User: What surface does this nanobody cover on its target, a DNA-binding protein from Sphingomonadales?

Target: MTASFTAEELCEHFAHCVQILGGTTAASRRLGIDERAIRRFISGERPVGPGLLKDAAKALRVLAEEATAAEARITAAGLG

Starting nanobody: EVQLVESGGGLVQAGGSLRLSCVASGISSLSYPLAWYRQPPGNERDWVATIGIHSTYYADSVKGRFTVSRDNAKNTLYLQMNSLEPEDTATYYCWDTLREIWGQGTLVTVSS

Structure prediction before any mutation:
């Protein structure tokens, strides 16, 4: 099975990354890209390339680290 | 403490070129992402360009005319602006979205 993605698959992956990041406003903050441009990537008006997905993957990694740290602090306080 | 300082603004004729600089201090290297915004007189700040780790991103109004780049040795973000138009007149700001830090701005005036 090839790892290459169609333009539609790249767009769908990006839209999912945006959802996980917390929506277009949150993704705009983390990626540093204007929210209107993010909406155009999601709609397919702007093509999604591999570089954008790699930048999104980094943003997801950062979010995951933040979430893990926040959960750990709550657990250490005996609340979770 | 991270600080962003823009420079390179000035008065330029339509069709001309200008290079803006944004120097980051308080860190050993620039982080990602970093962005350029601009605020035309009497208007809101508008996104211009962003440099990510793997790609660069541009507002439609500047695509093909502006190029964002960085020089890690100088800890500096650049905006090369070509084919300038009067509509590009604005104060240009460097923005670190994760740290929520703006620079002081540098004024660009494009005359016809």
């Amino acid at each position: 099975m090839t790892a290459s993605f169609t333009a539609e698959e790249l767009c769908e992956h990006f839209a999912h990354c945006v959802q996980i990041l917390g929506g277009t406003t949150a993704a705009s903050r983390r990626l540093g890209i204007d929210e209107r441009a993010i909406r155009r990537f999601i709609s397919g008006e702007r093509p999604v390339g591999p570089g954008l997905l790699k930048d999104a993957a980094k943003a997801l990694r950062v979010l995951a680290e933040e979430a893990t740290a926040a959960e750990a602090r709550i657990t250490a306080a005996g609340l979770g | 403490e991270v600080q962003l300082v823009e420079s390179g603004g000035g008065l330029v004729q339509a069709g001309g070129s200008l290079r803006l600089s944004c120097v980051a201090s308080g860190i050993s290297s620039l982080s990602y992402p970093l962005a350029w915004y601009r605020q035309p007189p009497g208007n809101e700040r508008d996104w211009v360009a962003t440099i990510g780790i793997h790609s660069t991103y541009y507002a439609d109004s500047v695509k093909g005319r502006f190029t964002v780049s960085r020089d890690n040795a100088k800890n500096t973000l650049y905006l090369q602006m070509n084919s300038l138009e009067p509509e590009d007149t604005a104060t240009y700001y460097c923005w670190d979205t994760l740290r929520e830090i703006w620079g002081q701005g540098t004024l660009v005036t494009v005359s016809s």

Expert: It covers a mostly helical patch of the target: Arg29 through Asp34, Ala37, Arg40, Phe41, the loop residue Arg46, and a helix bearing Gly51, Leu52, Lys54, Asp55 and Lys58. Numbering is sequential along each chain, rather than by an antibody scheme. All structures and binding effects here are computed, and none has been checked by experiment. Each candidate is compared with the parent, the best design so far.

User: What do the mutations P33A and I53L do? In the binder, CDR1's Pro33 rests on target Leu31 and Gly32, while CDR2's Ile53 packs against target Lys58 and hydrogen-bonds through its backbone to Asp55.

Expert: Together they are expected to enhance affinity, and this candidate becomes the parent. Leu53 keeps the same partners, and Ala33 only grazes target Leu31. Binder Tyr32 gains packing on target Arg30 and Lys58 and a hydrogen bond to the Arg30 backbone, while binder Tyr57 and Thr97 lose some packing. Removing the rigid proline may let CDR1 settle, though neither mutation is isolated.

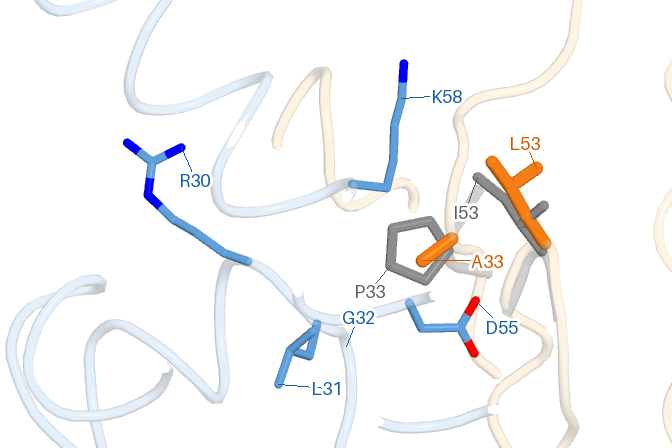
I53L and P33A near target Leu31, Gly32, Asp55 and Lys58, with old side chains gray, new ones orange and target residues blue. The close-ups each come from a single predicted structure, whose polar contacts are dashed; a bond that most other predictions lack is treated as absent in the text.

User: How about A35N with Y57V? Binder Ala35 brushes target Gly32; Tyr57 lies against target Ile33 and Leu52 and hydrogen-bonds to Asp55.

Expert: The pair is predicted to be very harmful, and no reliable binding pose emerges. Valine lacks tyrosine's reach and hydroxyl, which could explain it, but asparagine may also crowd the interface.

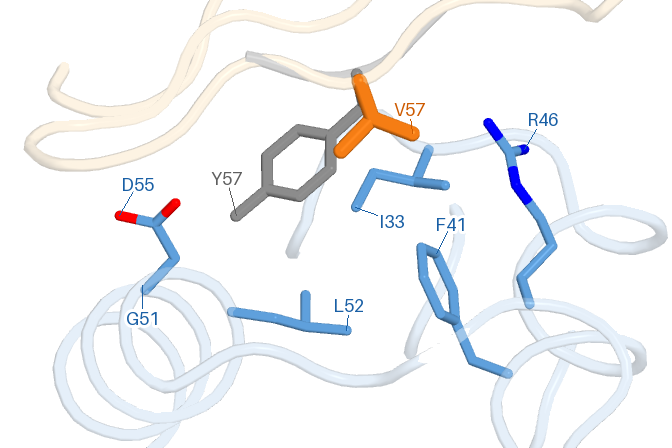
Y57V overlaid on the parent's pose, near target Ile33, Leu52 and Asp55.

User: And A33L with R99K? Binder Ala33 grazes target Leu31, and Arg99 in CDR3 has no lasting contact.

Expert: Expect sharply reduced affinity. The complex cannot be modeled confidently. Leucine may be too large beside the target's Leu31–Gly32 turn, although the lysine's share is unknown.

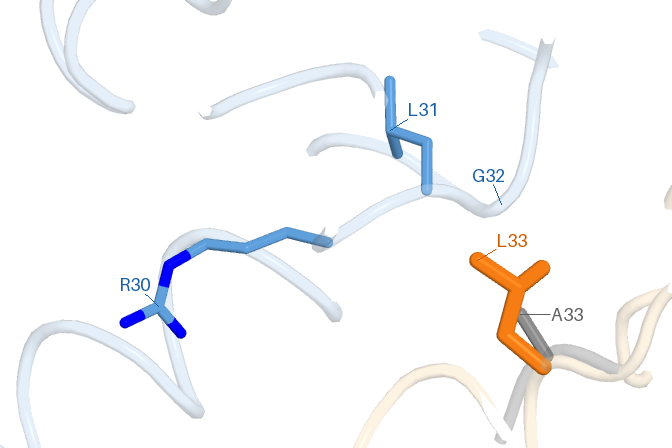
A33L overlaid on the parent's pose, near target Arg30, Leu31 and Gly32.

User: What about S28T and G52F? Binder Ser28 makes no steady contact, and Gly52 just reaches target Asp55.

Expert: This candidate is expected to reduce affinity greatly, and its placement is uncertain. Putting a ring where there was no side chain, so near the target, seems the likelier cause.

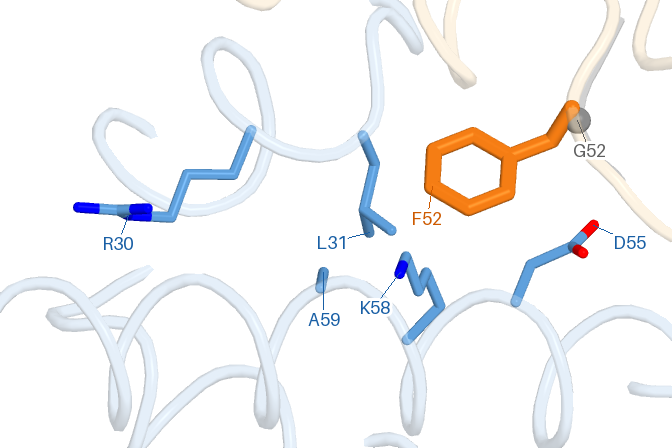
G52F near target Leu31, Asp55 and Lys58.

User: Suppose G52F comes with L53I instead. Beside that glycine, binder Leu53 meets target Asp55 and Lys58.

Expert: That too is predicted to be strongly harmful, with no dependable pose. Isoleucine fitted here in the starting design, so suspicion falls mainly on phenylalanine.

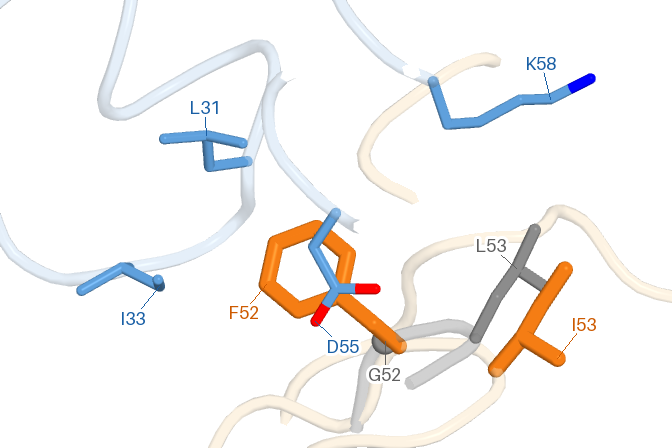
L53I and G52F overlaid on the parent's pose, near target Leu31, Asp55 and Lys58.

User: What happens with Y32V and L53E? Binder Tyr32 lies across target Arg30, Lys58, Ala59 and Val62, bonding to the Arg30 backbone, and Leu53 also packs on Lys58.

Expert: They are expected to reduce affinity substantially. Val32 merely skims target Lys58, and Glu53 keeps only the backbone bond to Asp55, forming no salt bridge with the lysine. Added CDR3 contacts with target Arg29 and Gly32 apparently cannot replace the lost nonpolar packing.

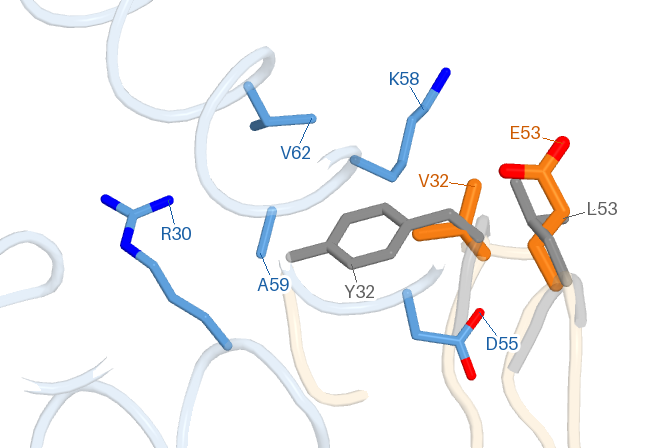
Y32V and L53E near target Arg30, Asp55, Lys58, Ala59 and Val62.

User: And Y32K with S55G? Besides replacing that tyrosine, this removes binder Ser55, which touches target Gly51 and bonds through its backbone to Asp55.

Expert: The prediction is very harmful, without a credible pose. Lysine would bring positive charge near target Arg30 and Lys58, and glycine might loosen CDR2.

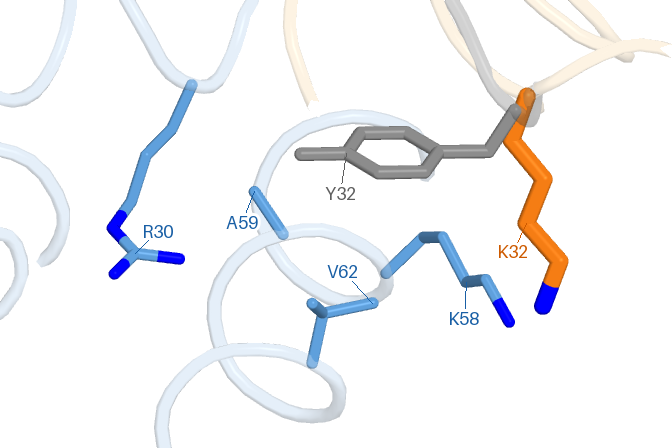
Y32K overlaid on the parent's pose, near target Arg30, Lys58, Ala59 and Val62.

User: What of L30I with G52F? Binder Leu30 has no stable target contact, and Gly52 sits lightly against target Asp55.

Expert: A large reduction in affinity is expected. Here a pose does form: Ile30 stays out of contact, and Phe52 packs on target Leu31, Asp55 and Lys58. Binder Tyr57 and Thr97 gain some packing, but Tyr32 loses its hold on target Arg30 and Ala59. The new ring seems to compete with the tyrosine for space.

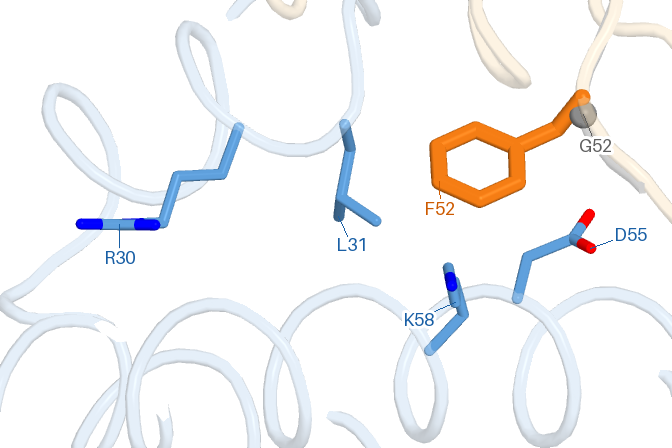
G52F near target Arg30, Leu31, Asp55 and Lys58.

User: How does G52F fare alongside T50I? Binder Thr50 packs on target Gly32 and Ile33 and hydrogen-bonds to the Gly32 backbone.

Expert: This combination is predicted to be severely harmful, and the binder finds no clear position. Isoleucine cannot make threonine's side-chain hydrogen bond, but the phenylalanine could be enough to account for the result.

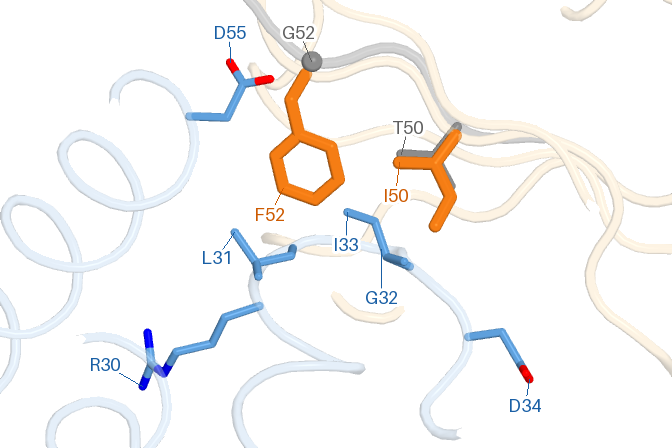
T50I and G52F overlaid on the parent's pose, near target Leu31, Gly32, Ile33 and Asp55.

User: What about S55R and Y58W? Binder Ser55 adjoins target Gly51 and Asp55, and Tyr58 bonds through its backbone to target Arg46.

Expert: They are expected to reduce affinity markedly. No trustworthy pose results. Tryptophan could in principle keep a backbone bond, so arginine crowding the target helix at Gly51 is a plausible, unproven cause.

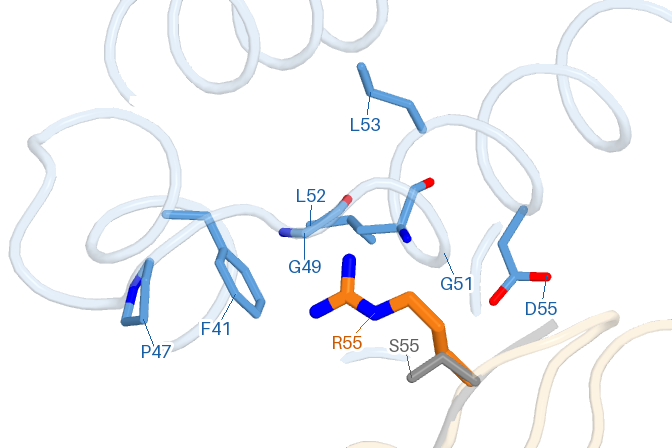
S55R overlaid on the parent's pose, near target Gly51, Leu52 and Asp55.

User: And Y32F with Y58E? Both binder tyrosines hydrogen-bond to the target, Tyr32 to the Arg30 backbone and Tyr58 to Arg46.

Expert: The pair is predicted to be highly harmful. Phe32 still packs on target Lys58, Ala59 and Val62 but loses Arg30 entirely, while Glu58 retains the backbone bond. This suggests that Tyr32's hydroxyl matters, though the glutamate may carry its own cost.

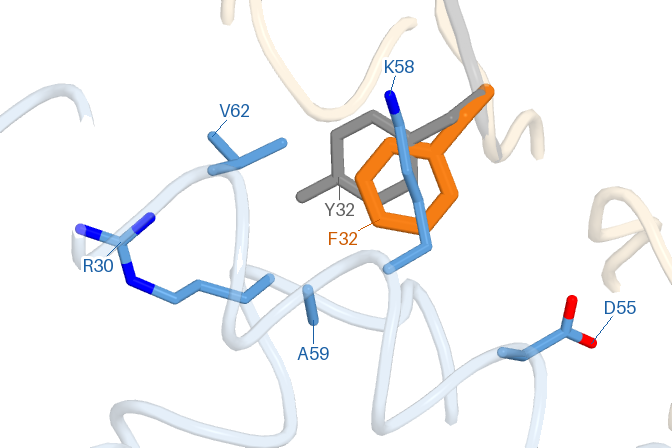
Y32F near target Arg30, Lys58, Ala59 and Val62.

User: What do T50H and H54Y do? Binder Thr50 bonds to target Gly32; His54 packs on target Gly51, Lys54 and Asp55, with a backbone bond to Asp55.

Expert: They are predicted to be harmless but bring no clear gain, so the parent stays. His50 bonds to the target's Leu31 backbone instead, still packing on Gly32 and Ile33, and Tyr54 preserves histidine's contacts. Binder Ser55 gains a hydrogen bond to target Asp55 as Tyr57 loses its own, and nearby packing shifts both ways. These exchanges probably balance out.

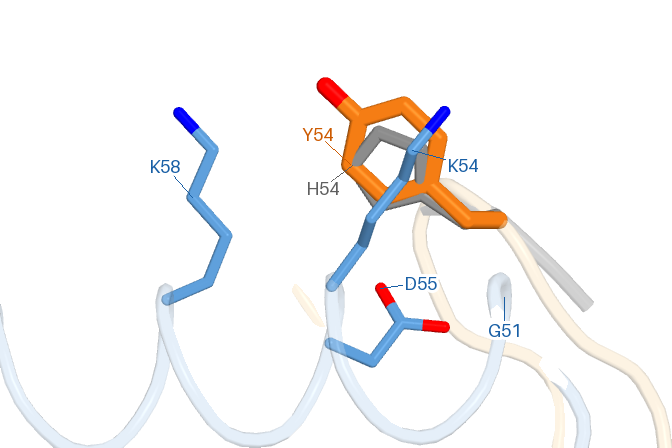
H54Y near target Gly51, Lys54 and Asp55.

User: How about Y32Q and T97Q? Binder Tyr32 spans target Arg30 to Val62, and Thr97 in CDR3 lightly touches target Arg29 through Gly32.

Expert: Affinity is expected to be much reduced, and the pose is unresolved. Glutamine can hydrogen-bond but lacks tyrosine's broad ring, and at position 97 it may be too long.

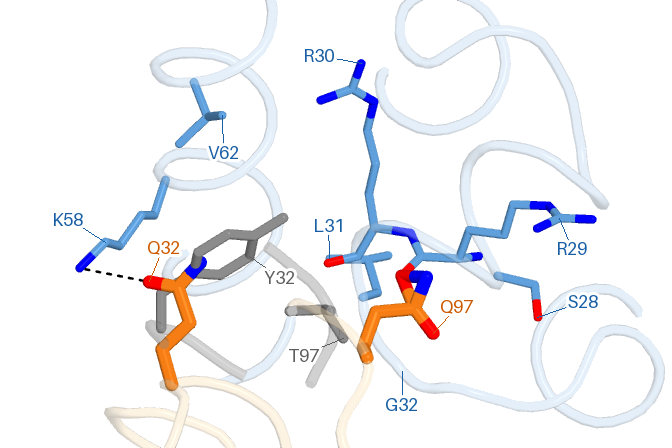
Y32Q and T97Q near target Arg29, Arg30, Lys58 and Val62.

User: And Y57H with T97I? Binder Tyr57 contacts target Ile33, Leu52 and Asp55, while Thr97 skims the turn around target Gly32.

Expert: These are predicted to be very harmful, leaving no convincing complex. Histidine may be too short and polar to cover the nonpolar patch while reaching target Asp55, and isoleucine adds bulk beside the turn.

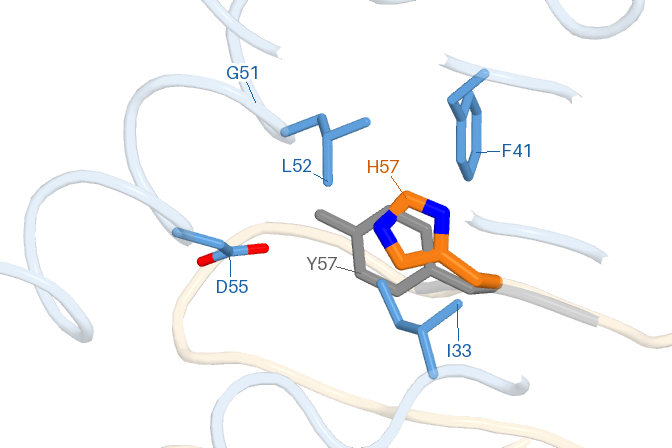
Y57H overlaid on the parent's pose, near target Ile33, Leu52 and Asp55.

User: What about T97G and E100R? Binder Thr97 has those light contacts with target Arg29 through Gly32, and Glu100 has no consistent partner.

Expert: This candidate is expected to enhance affinity and becomes the parent. Gly97 only brushes target Arg29, and Arg100 packs against that same arginine despite their like charges. Binder Ala33 settles onto target Leu31, while framework Trp47 gains packing on target Arg46 and loses a bond to the Gly32 backbone. Arginines can stack, and glycine may free space, but the contacts do not show which mutation helps.

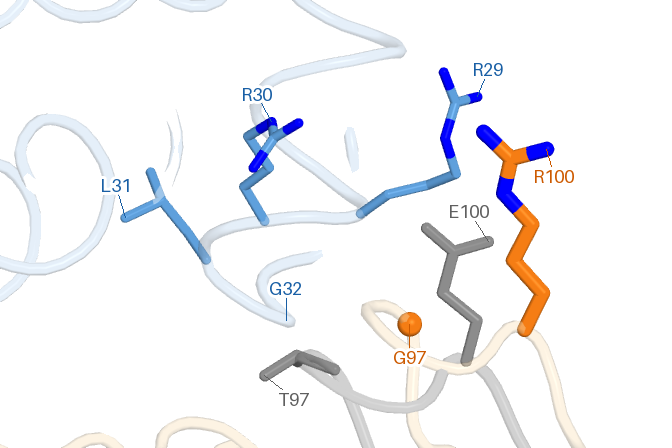
T97G and E100R near target Arg29, Arg30, Leu31 and Gly32.

User: What do G52K and H54N do to this parent? Binder Gly52 grazes target Asp55, and His54 rests on target Gly51, Lys54 and Asp55.

Expert: They are expected to reduce affinity steeply, with no reliable pose. Although lysine could pair with aspartate, it may lack room, as phenylalanine seemed to. Asparagine also gives up the ring shared by histidine and tyrosine.

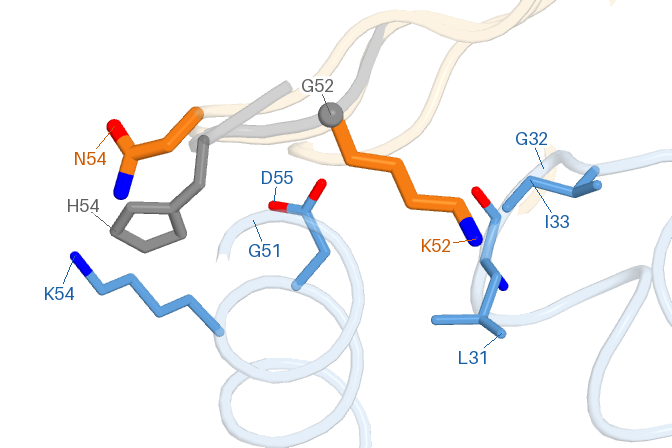
H54N and G52K overlaid on the parent's pose, near target Gly51, Lys54 and Asp55.

User: And A59T with L98D? Binder Ala59 is in slight contact with target Arg46, as Leu98 is with target Arg29 and Arg30.

Expert: The predicted effect is strongly harmful, and the binder cannot be placed with confidence. Such light contacts do not explain it, particularly since aspartate would seem to suit the arginines.

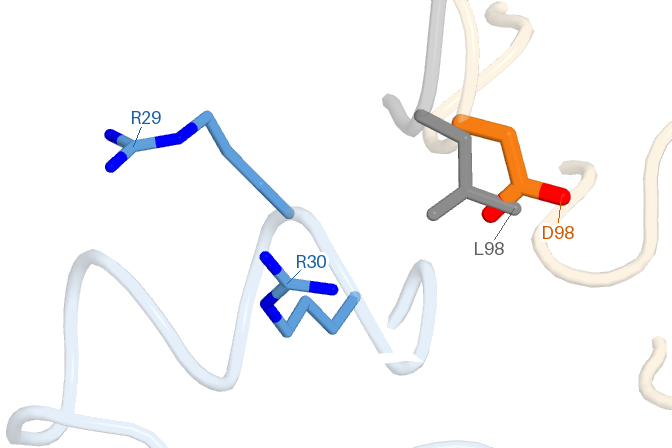
L98D overlaid on the parent's pose, near target Arg29 and Arg30.

User: How about A35S and G97E? Binder Ala35 just meets target Gly32, and Gly97 just meets target Arg29.

Expert: Expect greatly reduced affinity; no firm pose appears. Glutamate may need more room than is available, despite its complementary charge, though the serine could contribute.

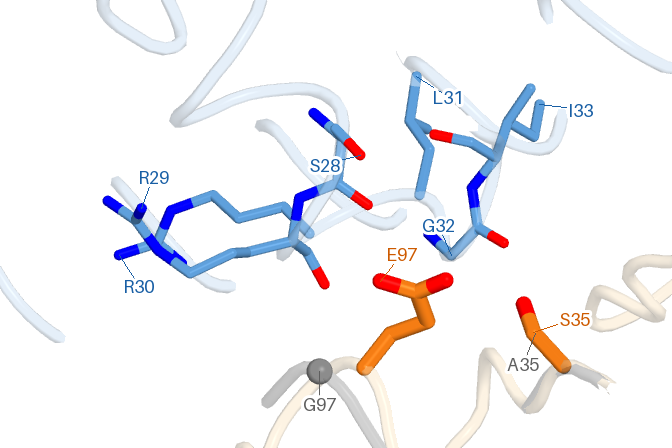
G97E and A35S overlaid on the parent's pose, near target Arg29, Leu31 and Gly32.

User: What about L53I with G97R? Binder Leu53 contacts target Asp55 and Lys58, and Gly97 borders target Arg29.

Expert: This candidate is predicted to be very harmful and has no dependable pose. Since glutamate and arginine both accompany large losses at position 97, size looks a likelier problem than charge.

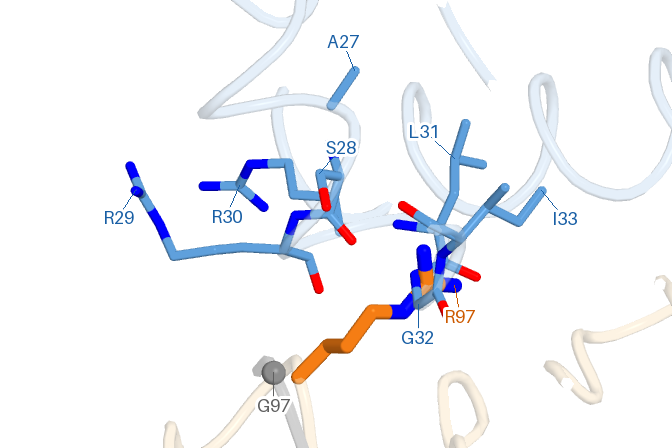
G97R overlaid on the parent's pose, near target Arg29, Arg30 and Gly32.

User: Which design comes out best overall?

Expert: The one carrying P33A, I53L, T97G and E100R. It is expected to enhance affinity greatly over the start, and its interface is modeled with confidence.

Final nanobody: EVQLVESGGGLVQAGGSLRLSCVASGISSLSYALAWYRQPPGNERDWVATIGLHSTYYADSVKGRFTVSRDNAKNTLYLQMNSLEPEDTATYYCWDGLRRIWGQGTLVTVSS

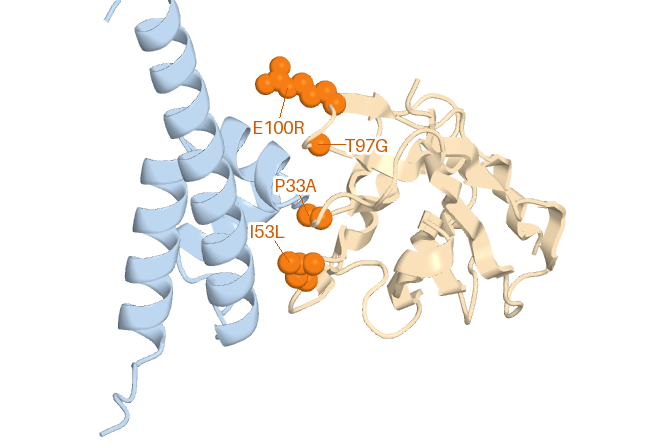
The whole final complex, with the target pale blue, the binder pale orange and side chains that differ from the start as orange spheres.

User: What does this target want from a binder?

Expert: The predictions favor tyrosine at binder positions 32 and 57, each combining ring packing with a hydrogen bond: Tyr32 with target Arg30 and the Lys58–Val62 face, and Tyr57 with target Ile33, Leu52 and Asp55. Binder residues 53 to 55 hold target Asp55 through their backbones, with nonpolar leucine favored at 53, a ring at 54 and small serine at 55. Position 50 suits a hydrogen-bonding side chain such as threonine or histidine.

In the framework, Trp47 covers target Ile33, Asp34, Ala37 and Arg46, and Asp60 forms salt bridges with target Arg40 and Arg46; neither was varied. Binder Tyr58 adds a backbone bond to Arg46, and Arg100 lies against target Arg29.

The predictions also favor small residues at binder positions 33, 35, 52 and 97. They argue against adding bulk there, replacing Tyr32 or Tyr57, or choosing a side chain for opposite charge alone. Because the mutations came in pairs, each single-position preference remains an inference.